Designing an antibody against a DUF4406 protein from Blautia

The target is a DUF4406 domain-containing protein from Blautia, or possibly one domain of it: MKIFISQPMRERSNDEIKAERAELMAAVREQYEHTEELDTFFDNPEWGALMCLAKSIEALSQADAAVFAPGWEKYRGCRIEHQCCVDYGVPILLD

The starting antibody Fv, numbered sequentially along each chain: VH: EVKLLESGPGLVAPSESLSITCTISGFSLTKHGISWIRQPPGKGLEWLGVIRYSGRTYFNSLFKSRLSITRDNSKSQVFLEMDSLQTDDTAMYYCAKLGDGDTMDYWGQGTSVTVSS VL: EIVMTQSPKFMSTSIGDRVNITCKATQNVHKFVTWYQQKPGQSPQALIFLASKRLTGVPARFTGSGSGTDFTLTINNVKSEDLADYFCLQISGGKSTFGSGTKLEIK

Folding the sequences together gives this model.
Amino acid sequence: MKIFISQPMRERSNDEIKAERAELMAAVREQYEHTEELDTFFDNPEWGALMCLAKSIEALSQADAAVFAPGWEKYRGCRIEHQCCVDYGVPILLD
Amino acid sequence: EVKLLESGPGLVAPSESLSITCTISGFSLTKHGISWIRQPPGKGLEWLGVIRYSGRTYFNSLFKSRLSITRDNSKSQVFLEMDSLQTDDTAMYYCAKLGDGDTMDYWGQGTSVTVSS
Amino acid sequence: EIVMTQSPKFMSTSIGDRVNITCKATQNVHKFVTWYQQKPGQSPQALIFLASKRLTGVPARFTGSGSGTDFTLTINNVKSEDLADYFCLQISGGKSTFGSGTKLEIK
Repeated sequence: MKIFISQPMRERSNDEIKAERAELMAAVREQYEHTEELDTFFDNPEWGALMCLAKSIEALSQADAAVFAPGWEKYRGCRIEHQCCVDYGVPILLD
Repeated sequence: EVKLLESGPGLVAPSESLSITCTISGFSLTKHGISWIRQPPGKGLEWLGVIRYSGRTYFNSLFKSRLSITRDNSKSQVFLEMDSLQTDDTAMYYCAKLGDGDTMDYWGQGTSVTVSS
Repeated sequence: EIVMTQSPKFMSTSIGDRVNITCKATQNVHKFVTWYQQKPGQSPQALIFLASKRLTGVPARFTGSGSGTDFTLTINNVKSEDLADYFCLQISGGKSTFGSGTKLEIK
């Protein structure tokens, strides 16, 4: 069971991003055991916003379910990923 | 080789409590949760509850006030306790291992519990 | 509370037939449905999880489909060993609910 995590990346340290992902996966695993986190941690400062979104959507295409970090609604990339989940039938957990 | 075995009292008087032990081997309770299920004679399956690998528990809301699930990881045992039994609690009781996505991939053979005066 | 309504309750079929067993949820359960088979005198065994994924060792004649509220287990080319009770199970919020069950008889 593969889990996609949508979270804002801007103006956050790599440690803050990883800590939030770990918390979200721990919460998922309290309800669904033996879940795999899809690798969507992209650390390429040369990628524009559209390329980062393209890579995220590629990973999302492999997901069995998705989780959205608190405050995701404020970020365009997360809103687009959320709409993809709604329109293509990817279940959203912990909402 | 994954195995689960339920051990219970067989016969219980009405209003008494039930205690069933699930003994496991071939996996660790720190890595896999255990669900409890019952089946009244000639009837369908009823999910009772679960203890997660973390030790967190969830219960069927119809039974929550009567159920307790605990474990002893060092003994590879999970315990189901149910209070205030009535005749309609007569059933086969199963424990099952959680696998990928909460699938119950391995089941015990079950233990029969009859509630009769 | 989520209720899983399973139909038919009973089905009699012949070897080689195609059988459809359905489950309907009272709420959206996405793809989080597992199908179980219970042969006479045995404990249940999982067949299909995440609505459509076969477990290891499950014959390809067993297929699962659906999402949301409507789910189907299909048995193609029914064999005598398929005589069993069949149950759907939904998983939501750390809890589960079984469907009422379908008894499959082989003529």

Every structure and outcome here comes from a computational model, so all are predictions that no experiment has checked.

What happens with heavy-chain D100->Y in CDR-H3 and light-chain G94->A in CDR-L3? Prediction: binding is much weaker than for the starting design, which remains the current lead. Heavy-chain D100 hydrogen bonds to the backbone of target M1, while light-chain G94 only grazes target Q31. The variant cannot be placed reliably on the target. A bulky ring may fit poorly where the small carboxylate sat, though either mutation could be responsible.

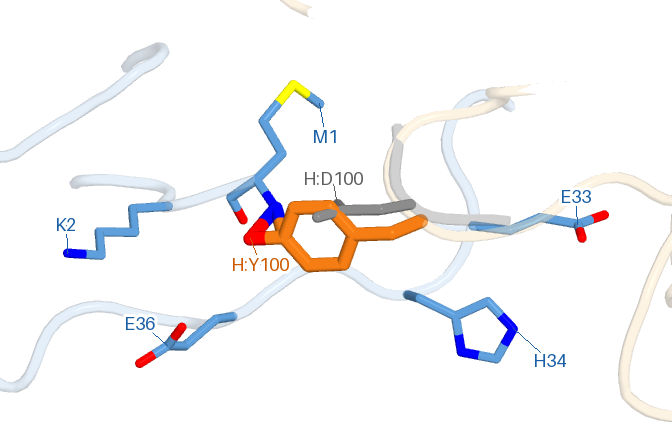
Heavy-chain D100->Y near target M1, E33 and H34, with the old side chain gray, the new one orange and target residues blue. Throughout, dashed lines are the polar contacts of just the one model drawn; the text counts only contacts that most of the models share.

How about heavy-chain S54->R in CDR-H2 with light-chain K53->R in CDR-L2? Prediction: the pair is expected to hurt. Heavy-chain S54 hydrogen bonds to target E30, and light-chain K53 forms a salt bridge with target D64. Arginine suits both acidic partners on paper, yet no dependable pose emerges, so matching charges is apparently not enough.

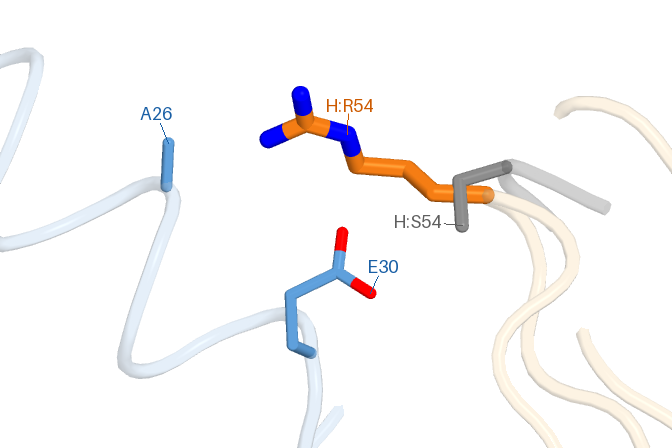
Heavy-chain S54->R beside target A26 and E30.

What do heavy-chain L98->K and D100->M, both in CDR-H3, do? Prediction: this variant is far inferior by the score. Heavy-chain L98 rests against target E33. Lysine could in principle pair with that glutamate, but methionine gives up the carboxylate that bonds to the backbone of target M1. The model finds no convincing arrangement for the combination.

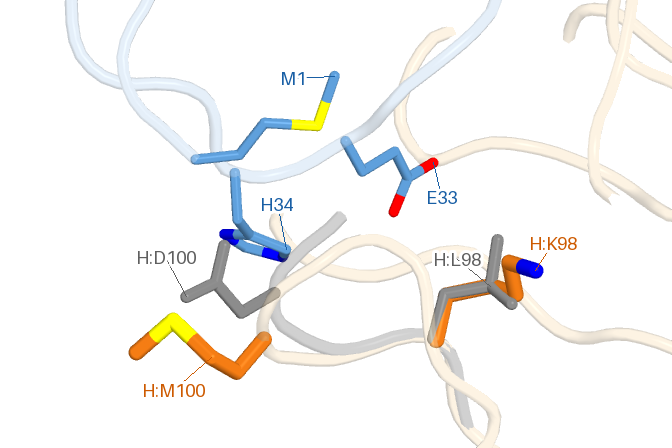
Heavy-chain L98->K and D100->M overlaid on the lead's pose, with target M1, E33 and H34.

What comes of heavy-chain Y53->T in CDR-H2 together with heavy-chain D100->F? Prediction: binding is much weaker. Heavy-chain Y53 lies against target R29 and E33, and its backbone hydrogen bonds to E33. Threonine offers far less packing surface, and phenylalanine cannot reproduce the aspartate's bond to target M1. Either loss might explain why the variant's position is uncertain.

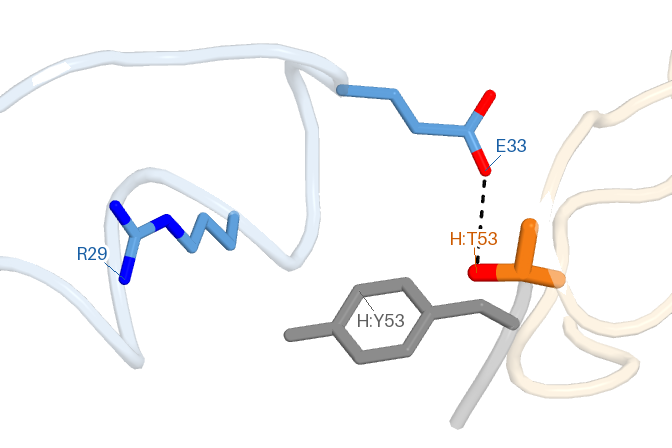
Heavy-chain Y53->T next to target R29 and E33.

How does heavy-chain H32->Y in CDR-H1 fare alongside heavy-chain G99->P in CDR-H3? Prediction: these mutations should hurt badly. Heavy-chain H32 both packs against and hydrogen bonds to target H34, while heavy-chain G99 brushes target E33 and H34. No reliable complex is modelled. Tyrosine may put its polar group out of register, or proline may distort the loop.

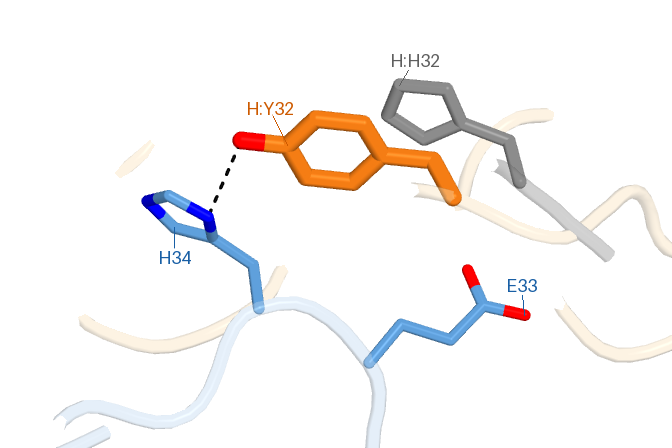
Heavy-chain H32->Y by target E33 and H34.

What about heavy-chain Y53->H and Y58->R in CDR-H2, plus light-chain F32->W in CDR-L1 and S92->A in CDR-L3? Prediction: the score puts this variant far below the current lead. Besides altering the ring against target R29 and E33, it replaces heavy-chain Y58, which bonds to the backbone of target E30. Light-chain F32 nestles among target M1, Y32, P91 and L93, where tryptophan may be too large, and light-chain S92 skims target Y32. With no trustworthy pose, the effects cannot be separated.

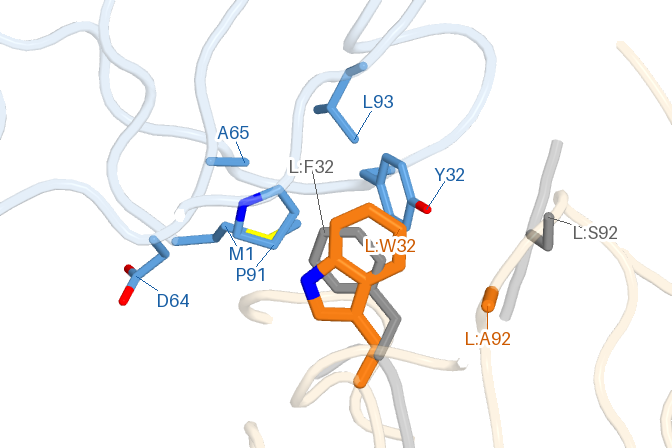
Light-chain F32->W and S92->A amid target M1, Y32, D64, A65, P91 and L93.

What follows from heavy-chain L98->I and D102->M in CDR-H3? Prediction: binding is weaker, and the starting design still leads. Heavy-chain D102 packs against target Y32 and hydrogen bonds to the backbone of target E33, a bond methionine is poorly equipped to make. Isoleucine keeps position 98 hydrophobic but moves its branch closer to the backbone. The variant's pose is unresolved, so both remain suspects.

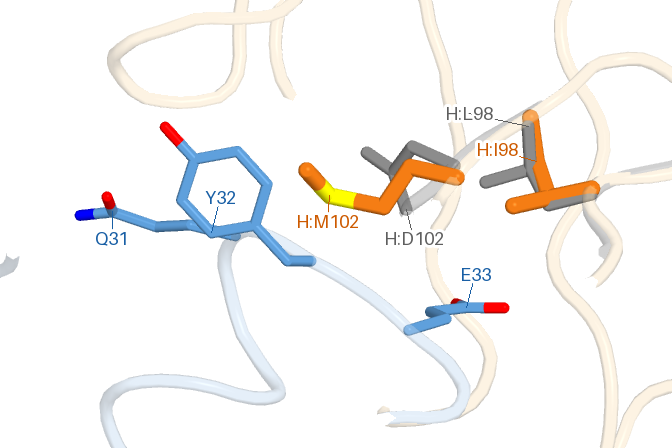
Heavy-chain L98->I and D102->M laid over the lead's pose, near target Q31, Y32 and E33.

And heavy-chain R56->L in CDR-H2, heavy-chain L98->H and D100->N, and light-chain G93->Y in CDR-L3? Prediction: a large drop in binding is expected. Heavy-chain R56 sits at the fringe of target E30, and light-chain G93 at the fringe of target Q31 and Y32. The CDR-H3 mutations put a polar ring in place of the leucine against target E33 and neutralize the aspartate facing target M1. The model cannot settle on a complex, and no single mutation can be blamed.

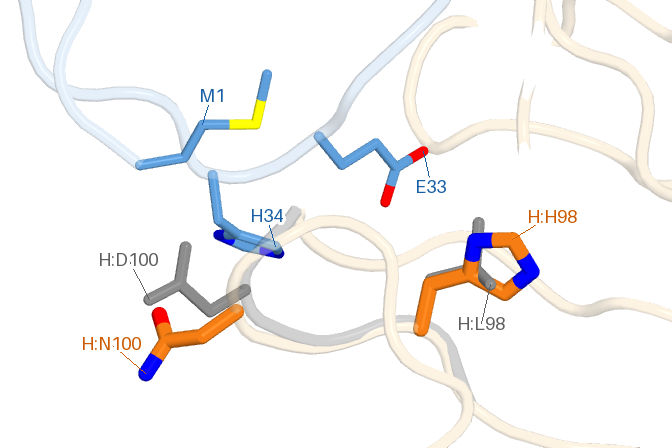
Heavy-chain L98->H and D100->N superimposed on the lead's pose, with target M1, E33 and H34.

What is the effect of heavy-chain K31->D in CDR-H1 with heavy-chain Y58->H? Prediction: binding is stronger, and this variant becomes the current lead. Heavy-chain position 31 bonds to target H34 through its backbone, so the contact survives the charge reversal. Heavy-chain H58 gives up the tyrosine's bond to the backbone of target E30 and now only grazes that residue. Meanwhile, heavy-chain R56 gains a salt bridge with E30, and the backbone of light-chain G93 bonds to target Y32. The benefit may come from these indirect adjustments.

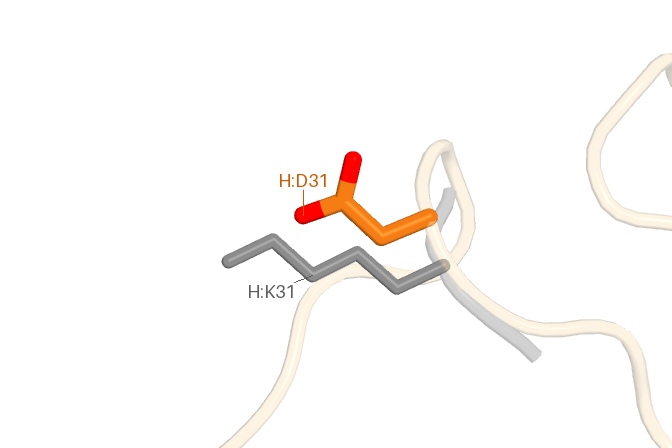
Heavy-chain K31->D, with no target residue close enough to draw.

Where do heavy-chain H58->A and G99->A take the design? Prediction: they are expected to help, and both carry forward into a new lead. Heavy-chain A58 has no lasting contact with the target, and heavy-chain A99 brushes target E33 and H34 just as glycine did. Heavy-chain D100 now also packs against target M1, while the salt bridge from heavy-chain R56 to target E30 disappears. Alanine might steady CDR-H3 without the constraints of proline, but the contacts do not clearly explain the gain.

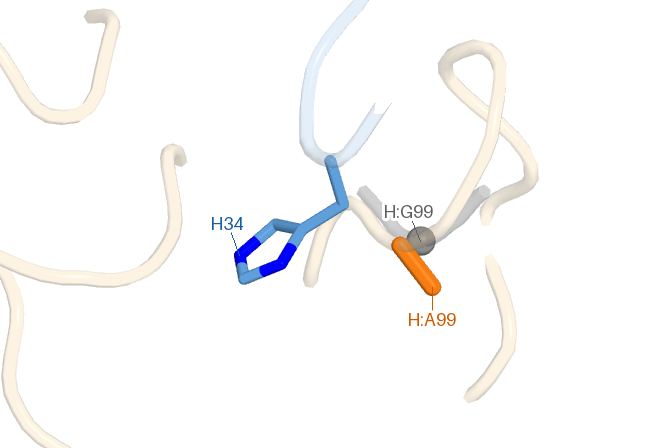
Heavy-chain G99->A close to target H34.

What if light-chain F32->L is paired with light-chain G93->N? Prediction: the variant is far inferior by the score. Leucine replaces the flat ring lying among target M1, Y32, P91 and L93, and asparagine replaces a glycine whose backbone bonds to target Y32. No credible pose results. Since the earlier tryptophan variant also scored poorly, this hydrophobic patch may favor the particular shape of phenylalanine, though neither substitution was tested alone.

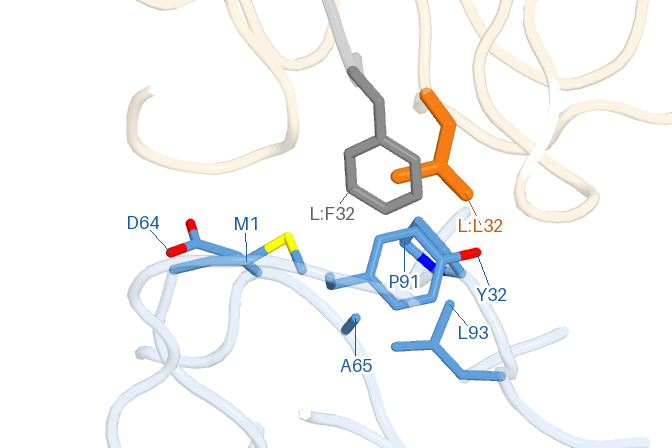
Light-chain F32->L among target M1, Y32, D64, A65, P91 and L93.

How do heavy-chain D31->Y and D102->W perform? Prediction: binding falls far short of the current lead's. The backbone bond from heavy-chain position 31 to target H34 could in principle survive a new side chain. At heavy-chain position 102, however, tryptophan brings a large ring to target Y32 and removes the carboxylate bonded to the backbone of target E33. That is a plausible cause, although the complex is too uncertain to confirm it.

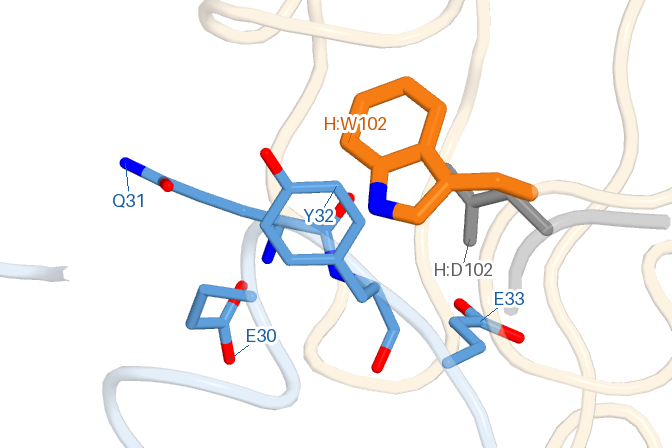
Heavy-chain D102->W overlaid on the lead's pose, beside target E30, Q31, Y32 and E33.

What about heavy-chain D102->E with light-chain F49->Y in the framework? Prediction: this pair is expected to hurt substantially. Heavy-chain E102 keeps both the packing against target Y32 and the bond to the backbone of target E33, while light-chain Y49 loses the phenylalanine's faint touch on target M1. Heavy-chain R56 regains its salt bridge with target E30, but heavy-chain R52 stops packing against E30 and heavy-chain D100 against M1. The backbone-to-backbone bond between heavy-chain G101 and target E33 also goes. The longer glutamate may keep its own contacts by displacing the loop around it.

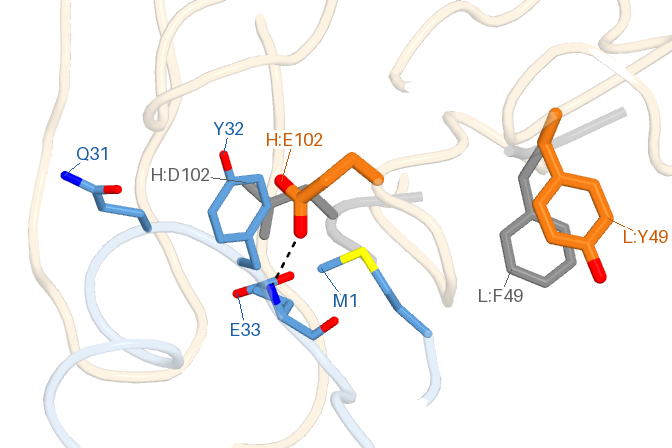
Heavy-chain D102->E and light-chain F49->Y with target M1, Q31, Y32 and E33.

What happens with light-chain H30->F in CDR-L1 and light-chain S92->Y, G93->K and S96->K in CDR-L3? Prediction: the variant is superior by the score and takes over as the current lead. Light-chain F30 packs against target G89 as well as P91, which the histidine already reached, and a nonpolar ring plausibly suits this glycine and proline surface. The other new light-chain contacts are faint: Y92 with target Y32 and P91, K93 with target Y32, and K96 with target Q31. Position 93 loses its backbone bond, and light-chain F32 no longer packs against target L93. In exchange, light-chain F49 settles against target M1, and heavy-chain Y53 adds packing and a hydrogen bond with target E30. Credit belongs to the set as a whole.

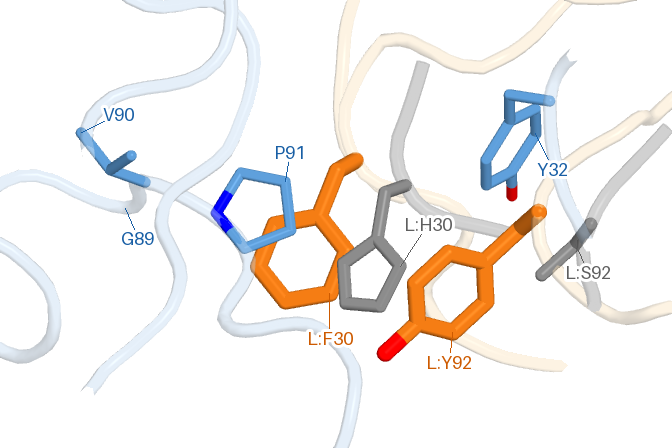
Light-chain H30->F and S92->Y near target Y32, G89, V90 and P91.

What results from heavy-chain Y53->F with light-chain F32->W, L50->Q in CDR-L2 and Y92->D? Prediction: binding is much weaker. Phenylalanine lacks the hydroxyl with which heavy-chain Y53 bonds to target E30. On the light chain, tryptophan again enlarges the ring against target M1, Y32 and P91, glutamine replaces a leucine resting on target M1 and D64, and aspartate puts a charge near target P91. Any of these could contribute, as the variant has no well-defined pose.

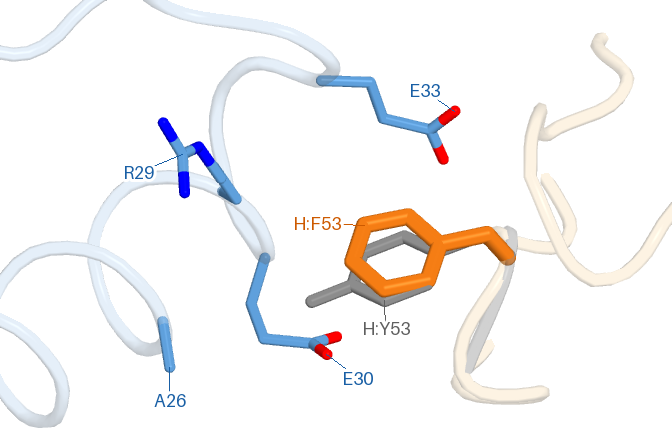
Heavy-chain Y53->F superimposed on the lead's pose, with target A26, R29, E30 and E33.

How do heavy-chain R56->S and A99->D fare with light-chain I91->V and Y92->Q in CDR-L3? Prediction: they should hurt considerably, so the lead is unchanged. Light-chain I91 packs against target Y32 and bonds to it through the backbone, and valine offers less surface there. The other replaced residues touch the target only lightly, though an aspartate at heavy-chain position 99 might be repelled by target E33. Without a reliable pose, these remain guesses.

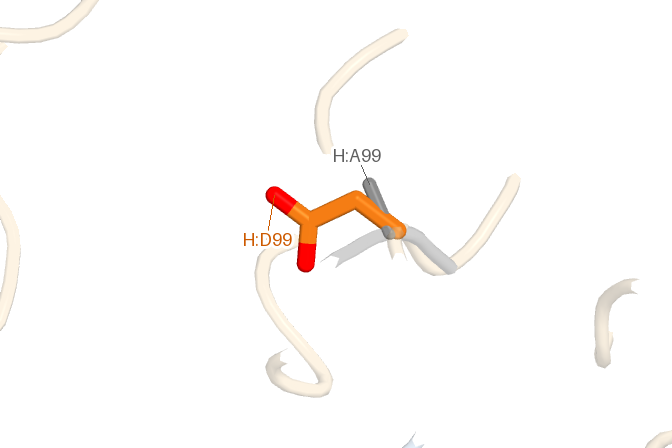
Heavy-chain A99->D laid over the lead's pose, with no target residue near enough to show.

The best design overall carries heavy-chain K31->D, Y58->A and G99->A with light-chain H30->F, S92->Y, G93->K and S96->K. Its predicted binding is much stronger than the starting design's, although the modelled interface is only moderately certain.

Its sequence is: VH: EVKLLESGPGLVAPSESLSITCTISGFSLTDHGISWIRQPPGKGLEWLGVIRYSGRTAFNSLFKSRLSITRDNSKSQVFLEMDSLQTDDTAMYYCAKLADGDTMDYWGQGTSVTVSS VL: EIVMTQSPKFMSTSIGDRVNITCKATQNVFKFVTWYQQKPGQSPQALIFLASKRLTGVPARFTGSGSGTDFTLTINNVKSEDLADYFCLQIYKGKKTFGSGTKLEIK

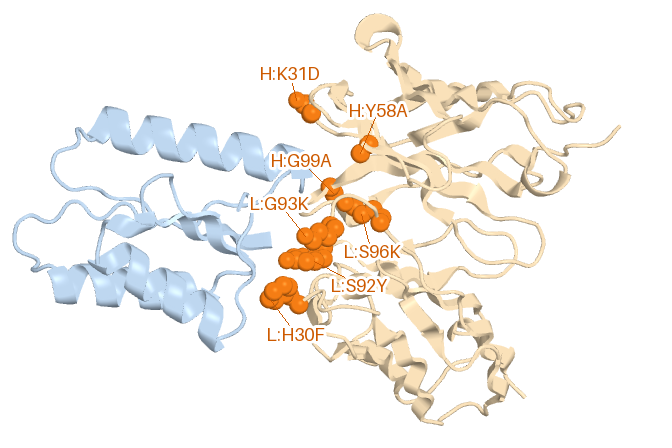
The whole final complex, with the target pale blue, the antibody pale orange and side chains that differ from the start as orange spheres.

The predictions favor a binder that grips target residues 29 to 34, especially E33, with a close-fitting polar network. On the heavy chain, that means arginine at 52 for a salt bridge to target E33, hydroxyls at Y53 and S54 for target E30, histidine at 32 for target H34 and leucine at 98 against E33. Short aspartates at heavy-chain 100 and 102 reach the target backbone at M1 and E33, and the backbones of heavy-chain G33 and G101 also bond to E33.

On the light chain, the predictions favor hydrophobic side chains at F30, F32, F49, L50 and I91 to cover target M1, Y32, G89 and P91, with K53 pairing with target D64. The room for change appears to lie around the edges, at heavy-chain 31, 58 and 99 and light-chain 30, 92, 93 and 96, though only with some substitutions. Replacing heavy-chain Y53, L98, D100 or D102, or light-chain F32, looks best avoided, even conservatively. Every variant that did so scored worse, although always with other mutations alongside.